User: A leucine with an arginine beside it stands out on one of the target's helices, and a minibinder closes around it. The target is an NAD-dependent epimerase/dehydratase family protein from Actinomycetota, possibly just one domain.

Target sequence: MRIFLAGASGVLGSRLVPLLVAAGHDVAGMTRSPAKARLLAAAGAEPVVCDAFDPDGLTTAVTAFAPELVMHQLTDLPDDPALLPEGRAANARIRREGTTNLLAAARKAGAARFIAQSVAWTMEGEGQAAKEFLEQSVLAAGGVVLRYGQFYGPGTYYPDTLPAQPRIAVDTAADRTARALELPTGVYEFVEDPAPA

Starting binder: MSLEKVEKRIKKILEILREAQEKNVDPSIYKLGYRIIEYQRERFKDLGSEEFVKRVEELKKELEELLKENFGGFFDEEQ

Here is the predicted structure of the unmutated complex.
């Protein structure tokens, strides 16, 4: 399958690239960083340097790749969790403008499938509004919404501890996402089951 | 994908990261490189020879030392 992966250099995307390439898919990996694009190329993806806030550039890049699936794994969250309050507006912008631009590019390119990252917990204020906007927009376009629990494991906010539920090991989330490429339109909870009492 | 291709990809990633060290690039590139290398190592550890596993571990150790020299063991705590 030809897959355009937005967010290819992020915590989940960096795991998805090697999984999807090893499974025999043609992956275009999008990042804003030319340096990271070189790493994506070394991992076997077609590197795409593009900004999700440039709708014309994004549409050109997506159309040129001609994907069957556009996968939206973009976030804008800081590496340091102490900076989360400052990063919330930027992440909400990704969920609103990034989603809008990716959906438009996917439609223009004639992509048959669209999959987008959401979260399995309720937030407050602008974060919740942006989550709802993303989910509603993707569903209206006939796409798939994957609601992930809080990631834990290497390179997450919880490298050595477990977050509160809903949660999921990030490697498990990547494996499940790589198997979800043909899900019908809908919302899917990618969370761990609670341990028995 | 062949084990020779996996090893070549890991070596190429290390080359890119060493060039970035010389230019003092944003540390986020090292996190990406580390994740890609670790994922390749983990996926192919049971398919490779003992010699292949040793070579990949040496490359990973080289990356960790490079990060320790520049970032005070930033990635050592993620193991």
């Amino acid at each position: 399958m030809r897959i355009f992966l937005a967010g290819a250099s992020g915590v989940l995307g960096s795991r998805l690239v090697p999984l999807l390439v090893a499974a025999g898919h043609d992956v275009a990996g999008m990042t804003r960083s030319p340096a990271k694009a070189r790493l994506l190329a070394a991992a076997g993806a077609e590197p795409v340097v593009c900004d999700a806030f440039d709708p014309d550039g994004l549409t050109t890049a997506v159309t040129a790749f001609a994907p069957e699936l556009v996968m939206h794994q973009l976030t804008d969250l800081p590496d340091d969790p102490a900076l989360l309050p400052e990063g919330r507006a930027a992440n909400a912008r990704i969920r609103r403008e990034g989603t809008t631009n990716l959906l438009a590019a996917a439609r223009k390119a004639g992509a048959a499938r669209f999959i987008a990252q959401s979260v399995a917990w309720t937030m407050e204020g602008e974060g919740q509004a942006a989550k709802e906007f993303l989910e509603q927009s993707v569903l209206a376009a006939g796409g798939v919404v994957l609601r992930y629990g809080q990631f834990y494991g290497p390179g997450t906010y919880y490298p050595d501890t477990l977050p509160a539920q809903p949660r999921i090991a990030v490697d498990t989330a990547a494996d499940r996402t790589a198997r979800a490429l043909e899900l019908p339109t809908g919302v899917y909870e990618f969370v761990e089951d609670p341990a028995p009492a | 994908m062949s084990l020779e291709k996996v090893e070549k990809r890991i070596k190429k990633i290390l080359e890119i990261l060493r060039e970035a060290q010389e230019k003092n690039v944003d540390p986020s590139i090292y996190k990406l490189g580390y994740r890609i290398i670790e994922y390749q190592r983990e996926r192919f550890k049971d398919l490779g020879s003992e010699e292949f596993v040793k070579r990949v571990e040496e490359l990973k150790k080289e990356l960790e030392e490079l990060l320790k020299e520049n970032f005070g063991g930033f990635f050592d705590e993620e193991q």

How do they fit together?

Advisor: Every structure and binding effect here is computed, not measured. That leucine is the target's Leu39, met by the binder's Ile13, Ile16 and Leu17 on helix 1 and Ile29 and Leu32 on helix 2. Helix 2 continues across the target's Arg15, Pro18 and Leu19. Each step makes swaps in the parent sequence, the best binder so far.

User: What does E77P do?

Advisor: The modelled interaction stays about the same. Neither glutamate nor proline holds a steady target contact from helix 4, and the parent sequence stands.

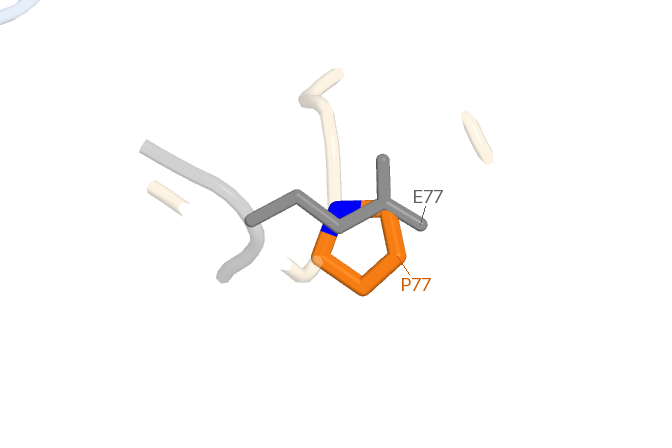
E77P, with the old side chain gray and the new one orange; target residues, blue in these close-ups, are too distant to appear. In every panel, a dashed line is a polar contact in that particular model; the text follows the consensus of the predictions, so the two can differ.

User: And A20F?

Advisor: It is predicted to boost binding, and it is kept. Ala20 on helix 1 has no lasting contact, whereas phenylalanine reaches the target's Ala35, probably covering nonpolar surface that alanine leaves open. The binder's Ile29 shifts from the target's Leu39 to Lys36.

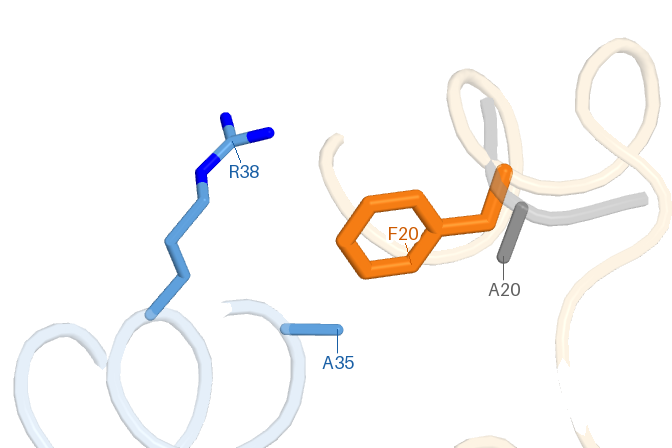
A20F with the target's Ala35 and Arg38.

User: What about Y39T, on helix 2?

Advisor: The modelled interaction gets stronger, so threonine joins the parent sequence. It retains tyrosine's packing on the target's Arg15, Pro18 and Leu19, but gives up contact with Asp171 and a hydrogen bond to Asp175. Two salt bridges also go, while the binder's Leu32 gains the target's Ser14 and the binder's Arg35 bonds to the target's Gly155 backbone. A smaller side chain may let the helix settle better.

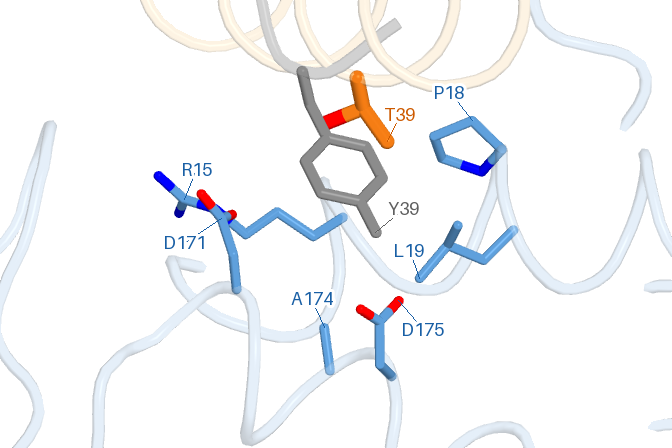
Y39T with the target's Arg15, Pro18, Leu19, Asp171 and Asp175.

User: How does I16V/L32F fare?

Advisor: The pair is predicted to boost binding, and both swaps carry forward. Val16 lies against the target's Arg38 and Leu39, as isoleucine does. Phe32 keeps leucine's contacts with the target's Ser9, Ser14, Lys36 and Leu39 and adds Ala8 and Leu40. The ring plausibly fills this hollow more completely, though neither swap is tested alone.

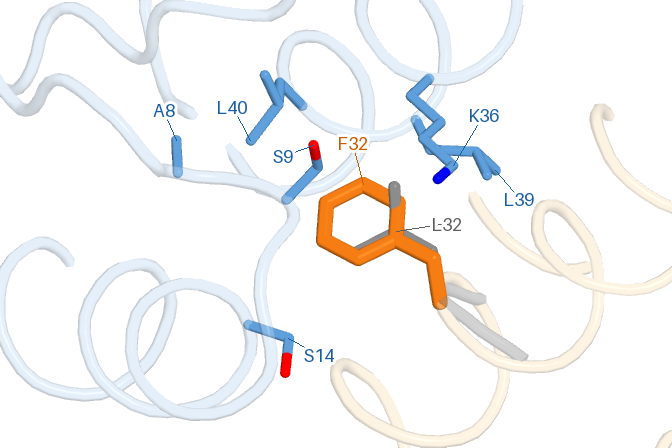
L32F with the target's Ala8, Ser9, Ser14, Lys36, Leu39 and Leu40.

User: What happens with R9F/S28D?

Advisor: The modelled interaction gets much weaker, and both are dropped. Arg9 on helix 1 rests on the target's Ala43 and Gly44, a patch phenylalanine only grazes. Ser28 on helix 2 brushes the target's Lys36, whereas aspartate sits near the target's Asp79, where like charges may repel. The binder's Met1 also loses its backbone hydrogen bond to the target's Ala22.

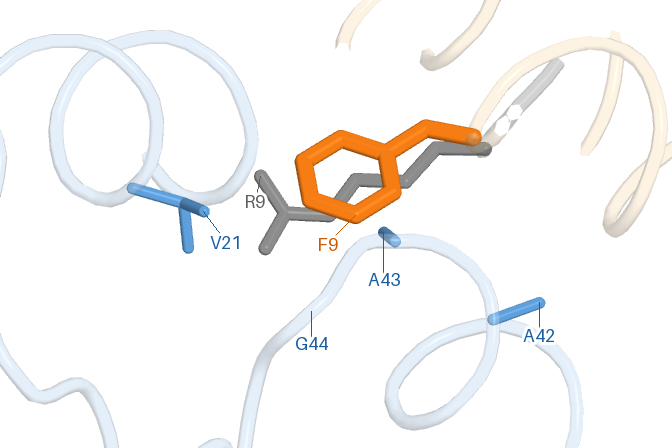
R9F with the target's Val21, Ala42, Ala43 and Gly44.

User: And R9F alone?

Advisor: It is predicted to diminish binding sharply, so Arg9 stays. The ring holds the target's Ala43 but not Gly44, and the binder's Met1 loses both its Ala22 bond and its contact with the target's Val21. In this parent sequence, the loss does not require S28D.

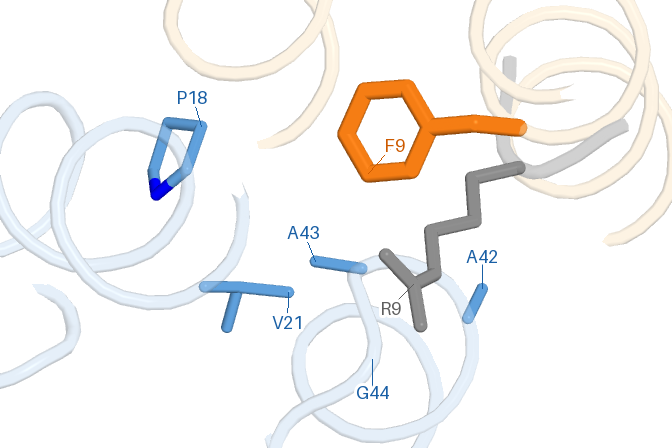
R9F with the target's Pro18, Val21, Ala42, Ala43 and Gly44.

User: What comes of I13W/I29Y?

Advisor: A far weaker modelled interaction, so neither is adopted. Ile13 normally meets the target's Ala42 and Ala43, and Ile29 its Ala35 and Lys36. The variant has no reliable placement on the target. Either large ring could crowd a close fit.

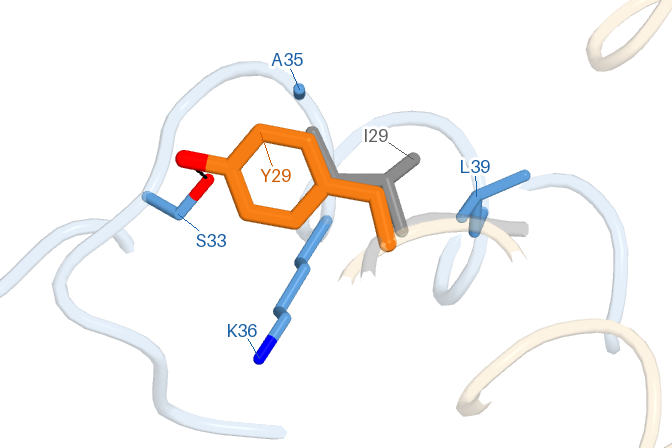
I29Y with the target's Ser33, Ala35, Lys36 and Leu39.

User: What about R43Y?

Advisor: Predicted binding hardly moves, and the arginine remains. Both side chains lean from helix 2 onto the target's Leu19, suggesting that contact needs no charge. Met1 loses its backbone bond here too, so that loss alone seems unlikely to explain the R9F result.

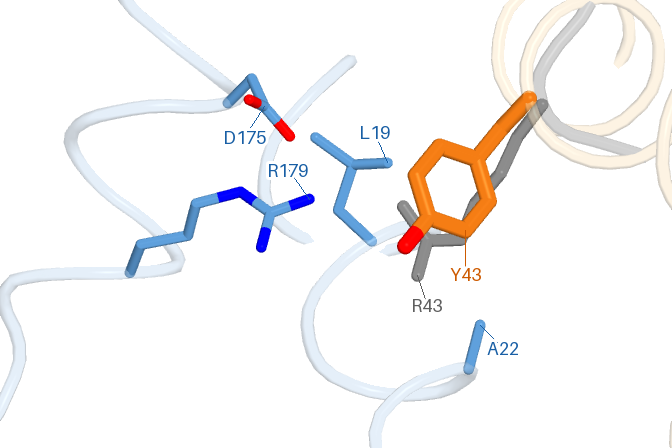
R43Y with the target's Leu19, Ala22, Asp175 and Arg179.

User: And K12Q/F32R?

Advisor: This step is predicted to diminish binding greatly and is discarded. In the parent sequence Lys12 touches the target's Ala42 and Phe32 fills the hollow beside the target's Leu40; the variant finds no convincing fit. Burying a charge there is the likelier problem, though the swaps are not separated.

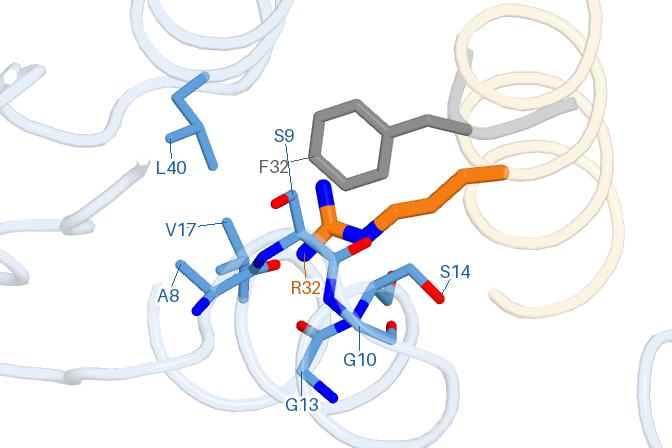
F32R, overlaid on the parent sequence's pose, with the target's Ala8, Ser9, Ser14 and Leu40.

User: How about E19Y/G33D?

Advisor: The modelled interaction becomes much weaker, so the parent sequence holds. Where the variant sits is uncertain. It removes Glu19's salt bridge to the target's Arg38 and puts a charge where Gly33 skims the target's Leu39. Either could be costly.

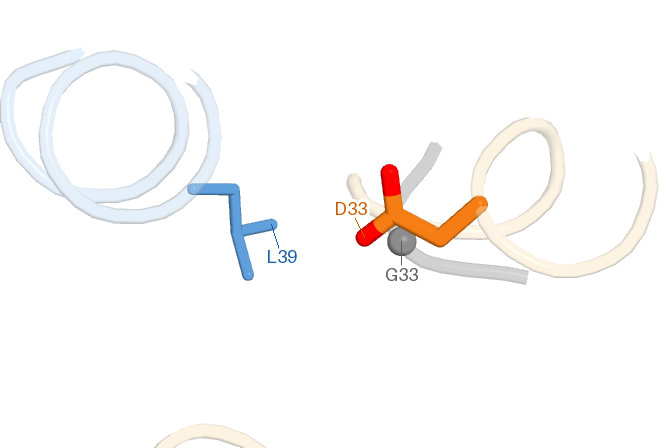
G33D, overlaid on the parent sequence's pose, with the target's Leu39.

User: What does I29N/Q40F do?

Advisor: It is predicted to boost binding, and both enter the parent sequence. Asn29 trades isoleucine's packing on the target's Ala35 and Lys36 for a hydrogen bond to Lys36, and the binder's Ser28 bonds to that lysine too. Phe40 keeps glutamine's contact with the target's Pro18 and adds Ala43. Polar groups suit the lysine and a ring suits the nonpolar patch, but their shares of the gain are unknown.

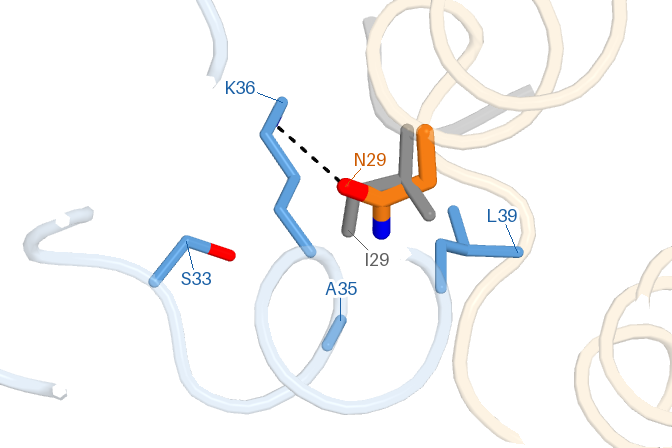
I29N with the target's Ser33, Ala35, Lys36 and Leu39.

User: What about K12A?

Advisor: The modelled interaction is essentially unchanged, and Lys12 stays. Alanine still touches the target's Ala42, so lysine's length and charge appear dispensable.

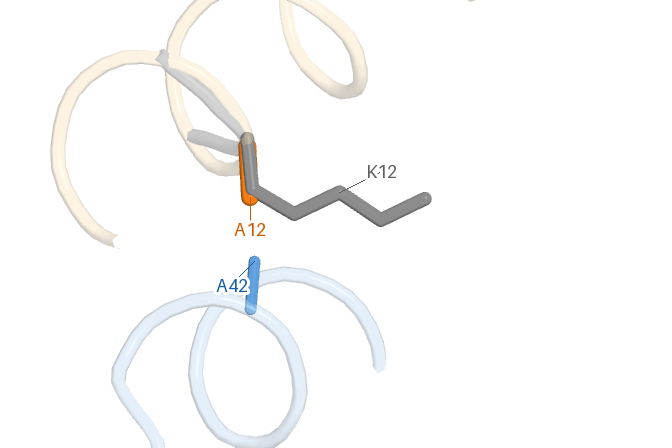
K12A with the target's Ala42.

User: And R35Q?

Advisor: No clear change in binding is predicted, so it is not kept. Glutamine preserves packing on the target's Ser14 and Arg15 and replaces a like-charge approach to Arg15 with a hydrogen bond. That looks favorable, but the binder's Phe20 loses contact with the target's Arg38, perhaps offsetting it.

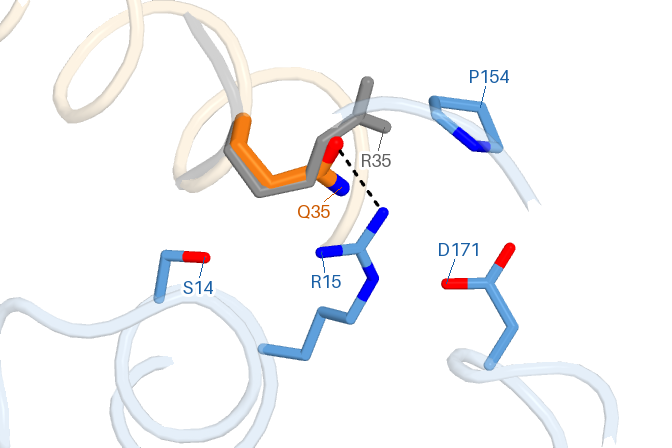
R35Q with the target's Ser14, Arg15, Pro154 and Asp171.

User: What follows from K23E/E42R?

Advisor: Predicted binding stays level, and neither is retained. Loop position 23 has no steady target contact either way. Unlike glutamate, Arg42 on helix 2 forms salt bridges with the target's Asp171 and Asp175, but such pairs may gain little when water competes for them.

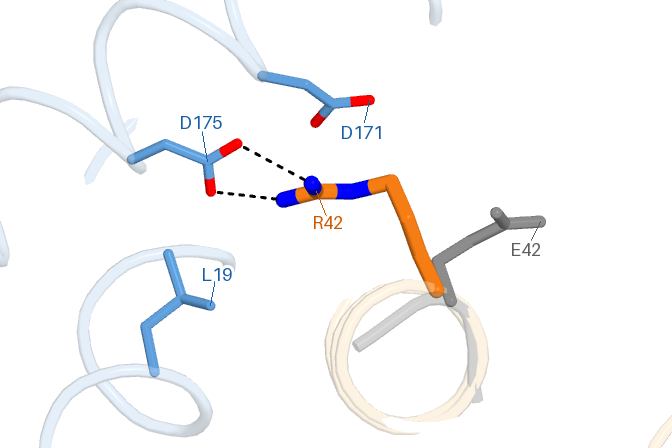
E42R with the target's Leu19, Asp171 and Asp175.

User: What does R9F do in the current parent sequence?

Advisor: This time the modelled interaction is about as strong as before, and Arg9 remains. Phenylalanine matches arginine's contacts with the target's Val21, Ala43 and Gly44, although Met1's backbone bond again goes. I29N/Q40F may have steadied the interface enough to tolerate the ring.

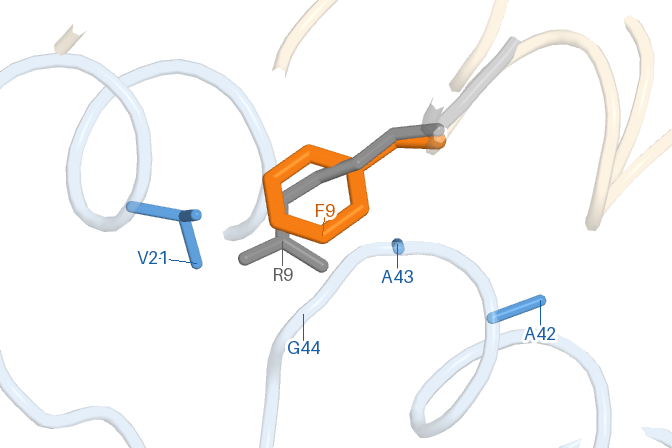
R9F with the target's Val21, Ala42, Ala43 and Gly44.

User: And R9F/E50L?

Advisor: Again predicted binding barely changes, and the pair is left out. Phe9 covers the same patch, while position 50 on helix 3 makes no lasting target contact as glutamate or leucine.

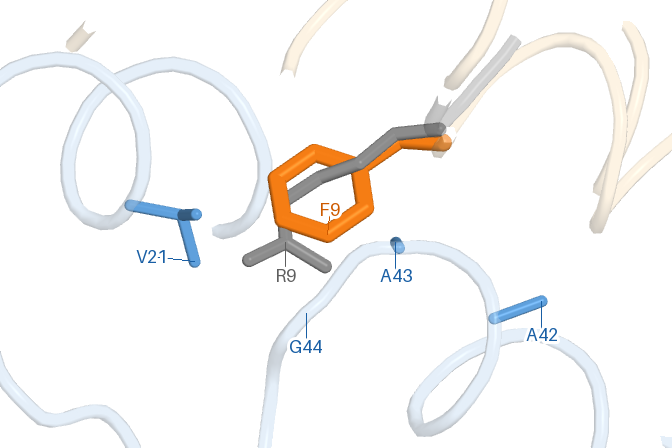
R9F, from R9F/E50L, with the target's Val21, Ala42, Ala43 and Gly44.

User: What about R9H/R43Y?

Advisor: The modelled interaction holds steady, leaving the parent sequence in place. His9 keeps the target's Ala43 and exchanges Val21 and Gly44 for a hydrogen bond to the Ala42 backbone. Tyr43 adds the target's Ala22 to its Leu19 contact. Gains and losses may cancel.

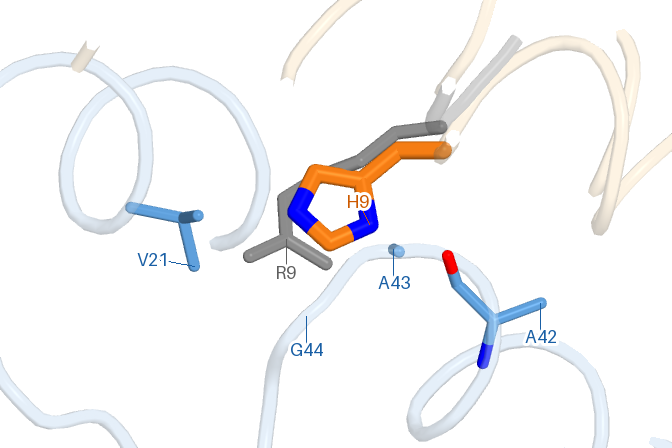
R9H with the target's Val21, Ala42, Ala43 and Gly44.

User: And R9K?

Advisor: It is predicted to leave binding much as it is, so arginine stays. Lysine keeps the target's Ala43 but not Val21 or Gly44, which suggests those two contacts matter little here.

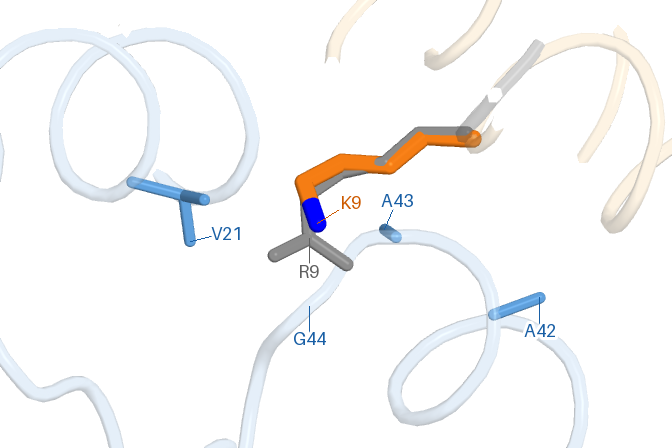
R9K with the target's Val21, Ala42, Ala43 and Gly44.

User: Which design is best overall, and what does this target want?

Advisor: The best carries I16V/A20F/I29N/L32F/Y39T/Q40F. It is predicted to bind far more strongly than the start, with a confidently modelled interface.

Final binder: MSLEKVEKRIKKILEVLREFQEKNVDPSNYKFGYRIIETFRERFKDLGSEEFVKRVEELKKELEELLKENFGGFFDEEQ

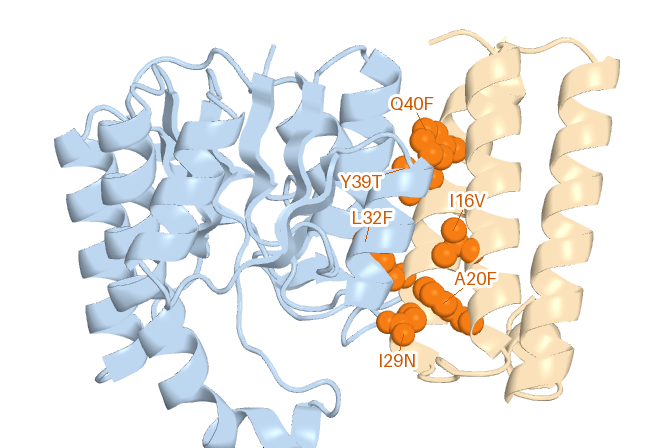
The final complex, with the target pale blue, the binder pale orange and the changed side chains as orange spheres.

The predictions favor nonpolar cover around the target's Leu39, supplied by the binder's Val16, Leu17, Phe20 and Phe32, with Ile13 on the neighboring alanines. The best design puts rings where there appears to be room: Phe20 by the target's Ala35, Phe32 in the hollow by Ala8 and Leu40, and Phe40 over Pro18 and Ala43. Binder position 39 does better with compact threonine than tyrosine. The target's charged residues have polar partners, Glu19 for Arg38, and Ser28 and Asn29 for Lys36.

Of these changes, only A20F and Y39T are tested singly. Binder positions 12, 35 and 43 tolerate the alternatives tried on their own, position 9's tolerance depends on the rest of the sequence, and extra salt bridges to the target's Asp171 and Asp175 bring no predicted gain. On the evidence of paired swaps, the predictions favor avoiding large rings at 13 and 29, charges at 32 and 33, and the loss of Glu19.